Side-chain swaps in an antibody Fv modelled against a Bacillus weihaiensis protein

The starting design is an antibody Fv that sits, mainly through its light chain, against helices and an adjoining loop of Group-specific protein from Bacillus weihaiensis, or possibly one domain of it. All structures and binding outcomes here are computed, and none comes from an assay.

Target: MSVDSVKHEIFTVMSLDKLSEYERVRKLDKLLNRKKHFHCPNTHKCLQEIKVELKSYIHNDEYEFGELQEKIGQILI

Starting design: VH: QVQLVQSGAEVVKPGASVKVSCKASGYTFTKYSYHWVRQAPGQGLEWIGSIDAGSGKINYAQKFQGRATLTVDTSISTAYMELSRLRSDDTAVYYCTRQDSETQGYLDVWGKGTTVTVSS VL: DIVMTQTPLSLSVTPGQPASISCKSSQSVVSSRGKIYLSWYLQKPGQSPQSLIYKGLFEASGVPDRFSGSGSGTDFTLKISRVEAEDVGVYYCGQDIQLPYTFGSGTKVEIK

Predicted starting complex, target first:
Amino acid sequence: MSVDSVKHEIFTVMSLDKLSEYERVRKLDKLLNRKKHFHCPNTHKCLQEIKVELKSYIHNDEYEFGELQEKIGQILI
Amino acid sequence: QVQLVQSGAEVVKPGASVKVSCKASGYTFTKYSYHWVRQAPGQGLEWIGSIDAGSGKINYAQKFQGRATLTVDTSISTAYMELSRLRSDDTAVYYCTRQDSETQGYLDVWGKGTTVTVSS
Amino acid sequence: DIVMTQTPLSLSVTPGQPASISCKSSQSVVSSRGKIYLSWYLQKPGQSPQSLIYKGLFEASGVPDRFSGSGSGTDFTLKISRVEAEDVGVYYCGQDIQLPYTFGSGTKVEIK
Repeated sequence: MSVDSVKHEIFTVMSLDKLSEYERVRKLDKLLNRKKHFHCPNTHKCLQEIKVELKSYIHNDEYEFGELQEKIGQILI
Repeated sequence: QVQLVQSGAEVVKPGASVKVSCKASGYTFTKYSYHWVRQAPGQGLEWIGSIDAGSGKINYAQKFQGRATLTVDTSISTAYMELSRLRSDDTAVYYCTRQDSETQGYLDVWGKGTTVTVSS
Repeated sequence: DIVMTQTPLSLSVTPGQPASISCKSSQSVVSSRGKIYLSWYLQKPGQSPQSLIYKGLFEASGVPDRFSGSGSGTDFTLKISRVEAEDVGVYYCGQDIQLPYTFGSGTKVEIK
């Protein structure tokens, strides 16, 4: 599965406007669990980095969805 | 291996105290709070209190305020719960469990429980 | 204290069939930022509780995909899409939005 295809799936989930932000994060968490072997170019840990950010968002009331979107975009570059 | 190892079963008389230990291994002890939850025979789960091993902050359920004492010894990665003035309805399995104190994670690792029997 | 009410109290399920457990809280377990402070636990016979679902919707580490959480506000549901023999035990919901942490009375799941 190509890196661009996985990036597209991630951004598609983050854009599902009929879902609440929390529900979009849940859907993304499930997507990432199915993509166990996904690795960014030049790193083998970008999936783990995204999972760390999802966990921080879920547990920290002050972490806003816009911050999460920005961080995920930066990890995927 | 991340685990919480609890001390063995206790049989005590009414009016006595009991001190249960919970030894952590496989991770950084001071990054977690330690929660104590009991389960009387055939009953559900009852939260007793928590202690943050990093900050030392302690919380008790009001029912246990004044009878329960939570401590930690960071040098041996161990949390303790002491319950005083025991009575027969304190007979239960006492669990320790951890929660990431920085993120307020979930109660993700549980000890196997310590059976405390209060019998005359 | 937040009272957690589970239904049903017991459930007998044919292997391979779905199961659904309800948890209702006496007040919201959702923060002002919309984040959920509701967990589900399974206590298998003779074992300590283990976390299944946290923050209302997220599977704990190592939990099979057949377990899912849903709900918001005061109404939450745990679903098991296909019950297996290893799923037998007592299921509890619990809240950690405020102290003291409180738990539902449990739902016993059996295989018939």

Numbering runs sequentially along each chain. CDR-L2 lies on the target's helical stretch from Y22 to K30 and reaches target I58 and H59. CDR-L1 meets target Y22 and the loop around D61, while CDR-H3 touches target H59. Each mutant is built on the best design so far, the incumbent, and compared with it.

Mutant 1. Light-chain F58L replaces a CDR-L2 ring that packs against target Y22, V25, R26, D29 and I58. The mutant ranks worse and is set aside. It yields no reliable pose, but leucine, though still hydrophobic, probably covers this patch less fully than a flat ring.

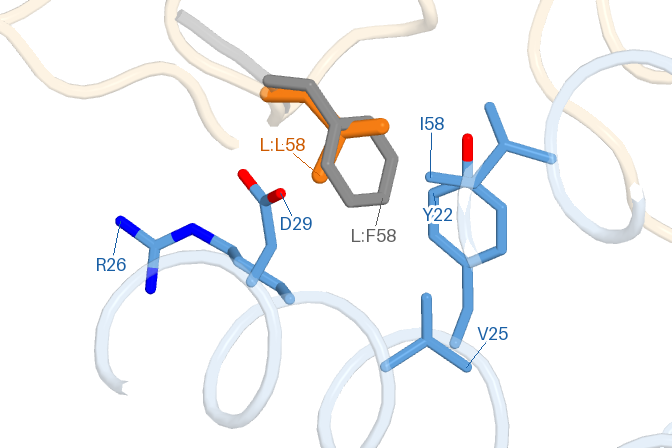
Light-chain F58L beside target Y22, V25, R26, D29 and I58, with the old side chain gray, the new one orange and target residues blue. Only one of the repeated predictions is pictured each time, with dashes for its possible hydrogen bonds; the text counts only contacts that most of the models share.

Mutant 2. Light-chain R33K/Y37H changes CDR-L1, where the arginine rests on target D61 and pairs with E64, and the tyrosine packs against and hydrogen-bonds to D61. Predicted affinity is higher, and this becomes the incumbent. The lysine keeps the arginine's contacts and adds packing on target E64, while the histidine preserves the tyrosine's. Light-chain Y54 gains contact with target I58, though light-chain S31 loses its hydrogen bond to target D61. The smaller side chains may fit the acidic loop more closely, but neither can be credited alone.

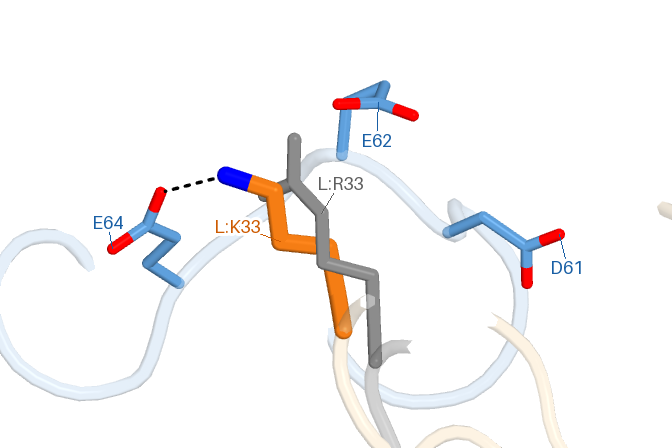
Light-chain R33K with target D61, E62 and E64.

Mutant 3. Light-chain F58P puts proline in place of the ring lying on target Y22, V25, R26 and I58. It comes out far behind in the prediction and is dropped. The binding mode is uncertain. Proline offers little of the ring's surface and constrains the backbone, which could distort CDR-L2.

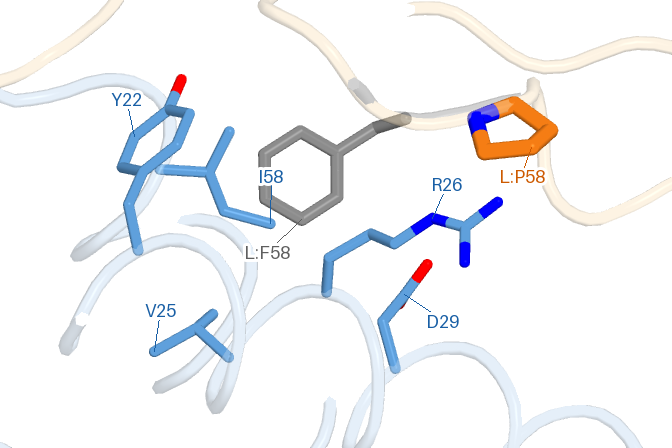
Light-chain F58P, laid onto the earlier design's pose, near target Y22, V25, R26 and I58.

Mutant 4. Heavy-chain Q104K/Y106T joins light-chain K55Q. The glutamine only grazes target H59 and D61, and the tyrosine packs on H59. The lysine lies against target I58 and H59, with a backbone hydrogen bond to Y22. This is a much poorer predicted binder, so the incumbent stays. No dependable pose emerges. Stripping packing from target H59 on both chains is a plausible cause, although the swaps cannot be separated.

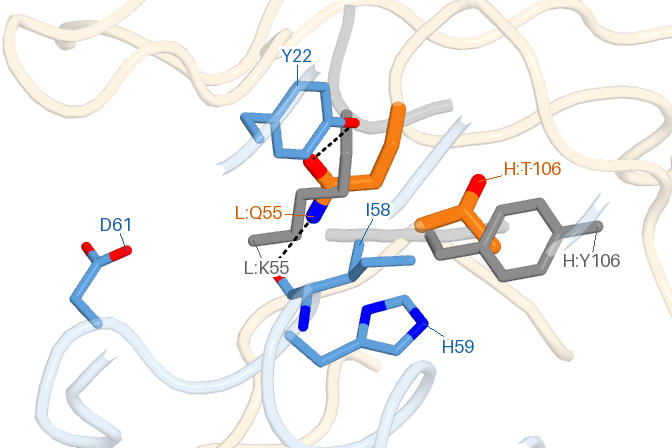
Light-chain K55Q and heavy-chain Y106T with target Y22, I58, H59 and D61.

Mutant 5. Heavy-chain Y106K exchanges the CDR-H3 ring on target H59 for a flexible, charged side chain. The swap is predicted to be damaging and is not kept. The new lysine hardly reaches the histidine. Light-chain K55 gains packing on target Y22 but loses it on H59, and light-chain H37 no longer packs on target D61. The tyrosine seems to help seat neighbouring contacts as well as making its own.

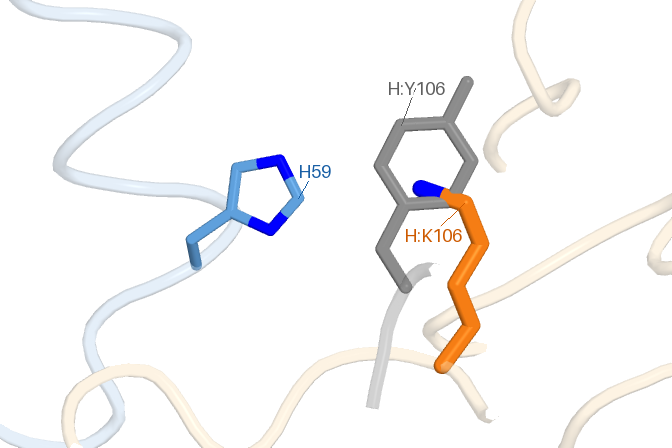
Heavy-chain Y106K beside target H59.

Mutant 6. Heavy-chain D100E is paired with light-chain L57K. The aspartate just brushes target K55, whereas the leucine packs on target Y22, E23 and R26 and hydrogen-bonds to R26 through its backbone. Predicted affinity is lower, leaving the incumbent in place. The model settles on no convincing pose. Trading hydrophobic packing for a positive charge beside target R26 may be costly, but the heavy-chain swap could contribute.

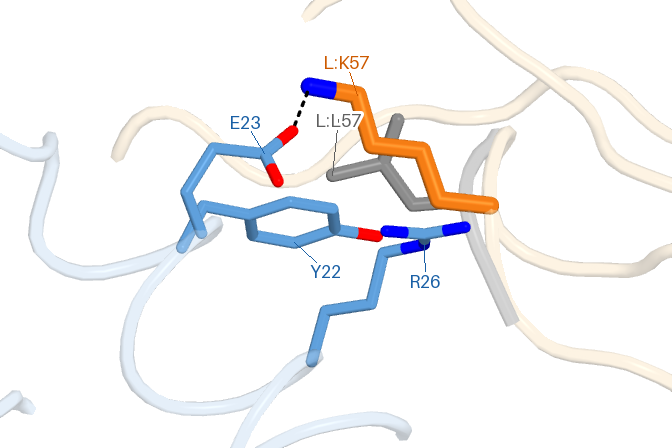
Light-chain L57K with target Y22, E23 and R26.

Mutant 7. Light-chain K35R/K55S alters lysines in CDR-L1 and CDR-L2. The first packs on target Y22, Y57 and D61 and hydrogen-bonds to the backbone of Y57, N60 and Y63. The second contacts target Y22, I58 and H59. The pair ranks far worse and is discarded. With no trustworthy pose, the cause is open: arginine may crowd the backbone site, and serine is probably too short to replace the lysine's packing.

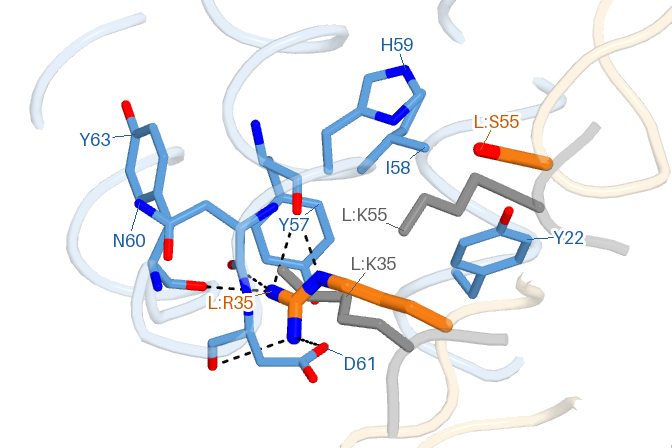
Light-chain K35R/K55S among target Y22, Y57, I58, H59, N60, D61 and Y63.

Mutant 8. Light-chain K35R alone changes the lysine that binds the backbone of target Y57, N60 and Y63. It comes out behind in the prediction and is not adopted. Arginine keeps the same partners, and light-chain S31 regains its hydrogen bond to target D61. However, light-chain K33 and H37 lose their packing on target E64 and D61, respectively. The broad guanidinium group may nudge CDR-L1 aside where lysine's compact tip fits. The milder loss suggests that light-chain K55S added to the damage in mutant 7.

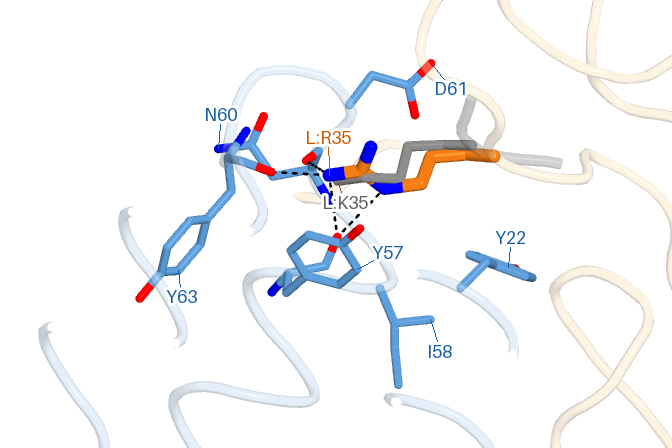
Light-chain K35R with target Y22, Y57, N60, D61 and Y63.

Mutant 9. Heavy-chain Y106W and light-chain K35R/F58W enlarge the ring on target H59, the lysine at the target's loop backbone, and the ring on target Y22, V25, R26 and I58. Predicted affinity is far lower, and the incumbent stands. The pose is unresolved. Since the arginine alone costs less, one or both tryptophans probably add to the loss, perhaps through excess bulk.

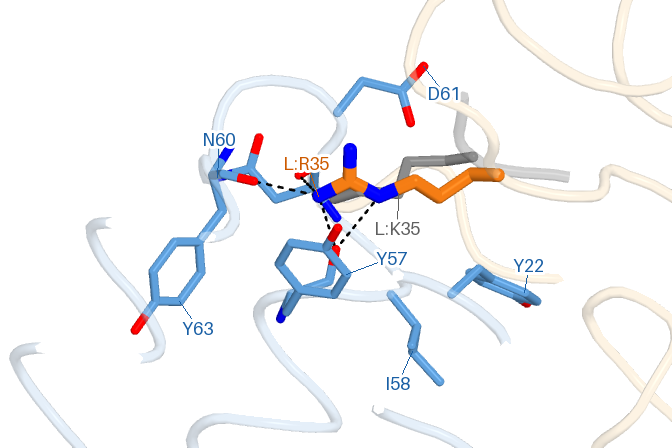
Light-chain K35R amid target Y22, Y57, I58, N60, D61 and Y63.

Mutant 10. Heavy-chain D100G and light-chain F58G remove an aspartate that skims target K55 and the ring on the helical patch around target V25. The combination is predicted to be severely damaging and is abandoned. No credible pose is found. Loss of the ring is the likelier cause, given mutants 1 and 3, though glycine could also loosen CDR-H3.

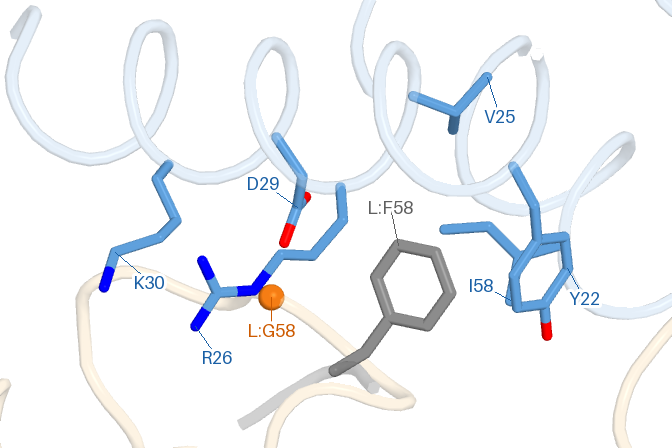
Light-chain F58G, laid onto the earlier design's pose, near target Y22, V25, R26 and I58.

Mutant 11. Light-chain K55I puts a branched hydrocarbon in place of the lysine lying along target I58 and H59 and bonded through its backbone to Y22. The result is a far poorer predicted binder, and the lysine stays. Its placement on the target is uncertain. Hydrophobicity alone appears insufficient. Reach and positive charge may both matter, which would also fit the mutants carrying glutamine or serine here.

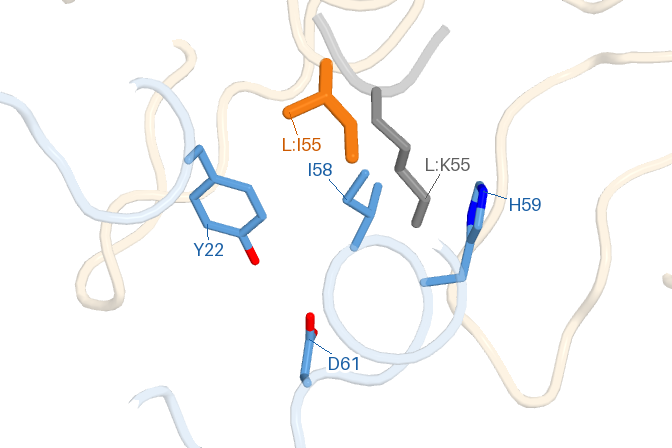
Light-chain K55I with target Y22, I58, H59 and D61.

Mutant 12. Heavy-chain I58T changes a CDR-H2 residue with no lasting target contact. The swap is predicted to be tolerated, ranking about level, and the incumbent is retained. Threonine also stays clear of the target, which probably explains the indifference.

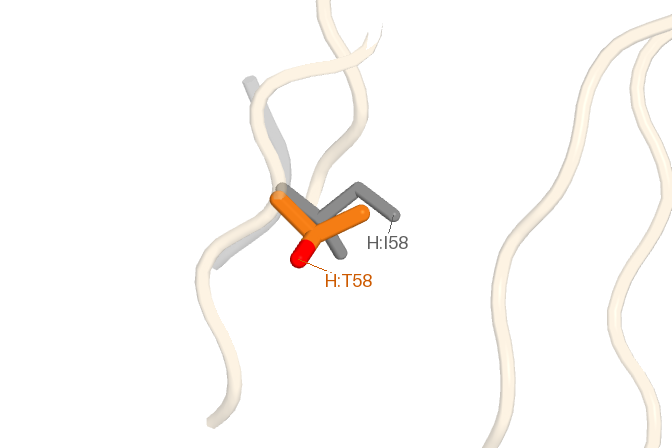
Heavy-chain I58T, with no target residue near enough to draw.

Mutant 13. Heavy-chain T103H/Y106R replaces residues that both pack on target H59, and light-chain H37Q replaces a histidine packed against and hydrogen-bonded to target D61. The mutant ranks worse and goes no further. The new histidine touches target H59 and N60, but the arginine makes no stable contact and the glutamine scarcely meets D61. Hydrogen bonds from light-chain S31 to target D61 and from the light-chain G69 backbone to target R26 appear. These gains apparently fail to offset the lost ring contacts.

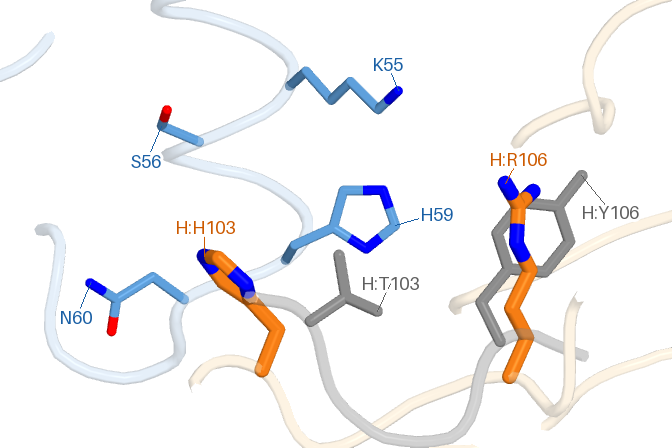
Heavy-chain T103H/Y106R with target K55, S56, H59 and N60.

Mutant 14. Heavy-chain T103Y accompanies light-chain S31R/E59D. The threonine packs on target H59, the serine has only marginal contact with target D61, and the glutamate forms salt bridges with target R26 and K30. This mutant comes out ahead in the prediction and takes over as incumbent. The tyrosine stays on target H59, the arginine packs and forms a salt bridge with D61, and the aspartate pairs only with K30. Light-chain K33 gains packing on target E62. Added positive charge at the acidic loop is an attractive explanation, but no swap is isolated.

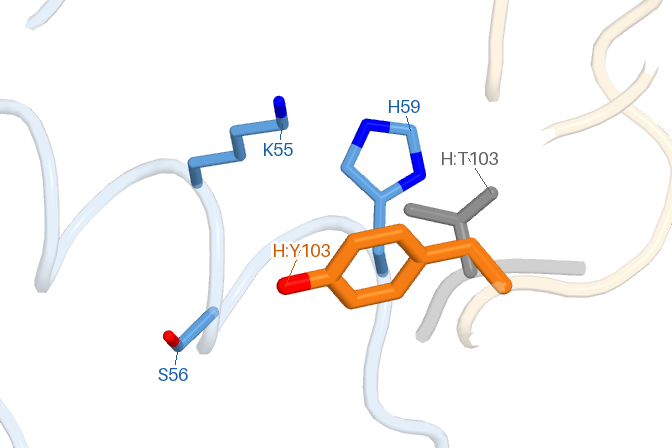
Heavy-chain T103Y with target K55, S56 and H59.

Mutant 15. Light-chain L57I reshapes the hydrophobic side chain on target Y22, E23 and R26. The swap is predicted to be advantageous and is carried forward. Isoleucine keeps that packing and the backbone hydrogen bond to target R26. Light-chain I36 gains a backbone hydrogen bond to target Y22, and light-chain D59 a salt bridge with target R26. Branching nearer the backbone may settle CDR-L2 and bring its neighbours into better register.

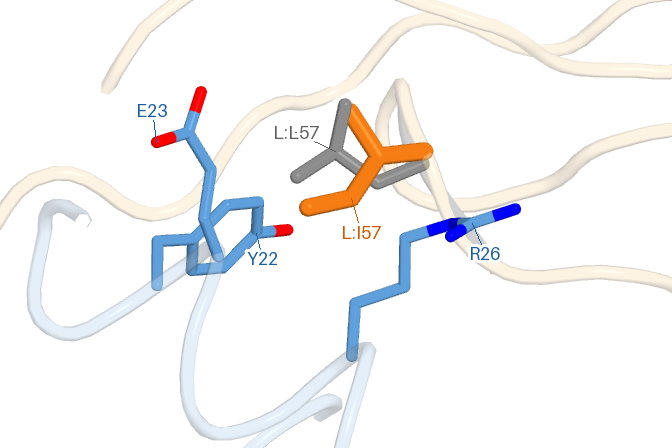
Light-chain L57I against target Y22, E23 and R26.

Mutant 16. Heavy-chain D100L makes hydrophobic a CDR-H3 residue that now has no persistent target contact. Predicted affinity is essentially unchanged, so the swap is not taken up. Leucine likewise stays off the target, and a new hydrogen bond from light-chain Y54 to target K55 brings no evident benefit.

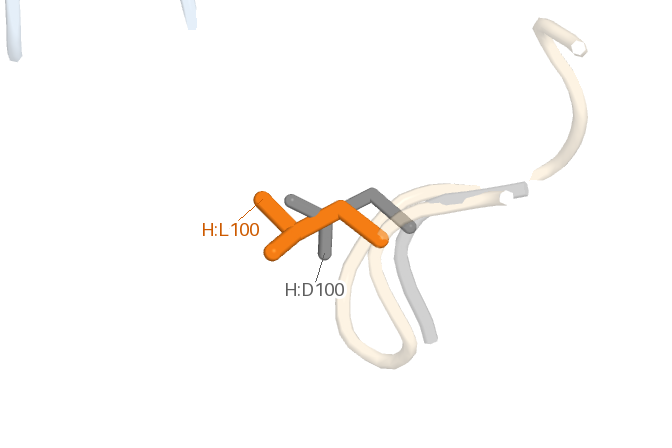
Heavy-chain D100L, with no target residue within drawing range.

The best design is mutant 15, which carries heavy-chain T103Y and light-chain S31R/R33K/Y37H/L57I/E59D. It ranks far better than the start, and its interface is predicted with confidence.

Final design: VH: QVQLVQSGAEVVKPGASVKVSCKASGYTFTKYSYHWVRQAPGQGLEWIGSIDAGSGKINYAQKFQGRATLTVDTSISTAYMELSRLRSDDTAVYYCTRQDSEYQGYLDVWGKGTTVTVSS VL: DIVMTQTPLSLSVTPGQPASISCKSSQSVVRSKGKIHLSWYLQKPGQSPQSLIYKGIFDASGVPDRFSGSGSGTDFTLKISRVEAEDVGVYYCGQDIQLPYTFGSGTKVEIK

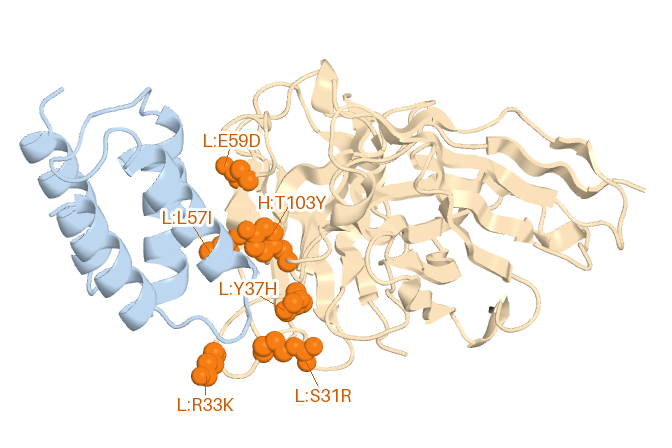
The whole final complex, with the target pale blue, the binder pale orange and side chains that differ from the start as orange spheres.

On the target's helical patch around Y22, V25, R26 and I58, the predictions favor closely fitted hydrophobic side chains: phenylalanine at light-chain 58 and isoleucine at light-chain 57. Acidic residues border them, with light-chain D59 pairing with target R26 and K30, and light-chain D65 with target K30.

At the acidic loop of target D61, E62 and E64, the favored design presents positive charge from light-chain R31 and K33, and a hydrogen-bonding ring from light-chain H37. Light-chain 35 prefers lysine for binding the target's backbone. So does light-chain 55, which lies along target I58 and H59 and forms a salt bridge with D61 in the final model. Tyrosines at heavy-chain 103 and 106 and light-chain 54 pack on target H59.

The predictions argue against shrinking light-chain F58, replacing light-chain K55, exchanging light-chain K35 even for arginine, or putting a basic side chain in place of heavy-chain Y106. Single swaps away from the contacts, at heavy-chain 58 and 100, make little predicted difference.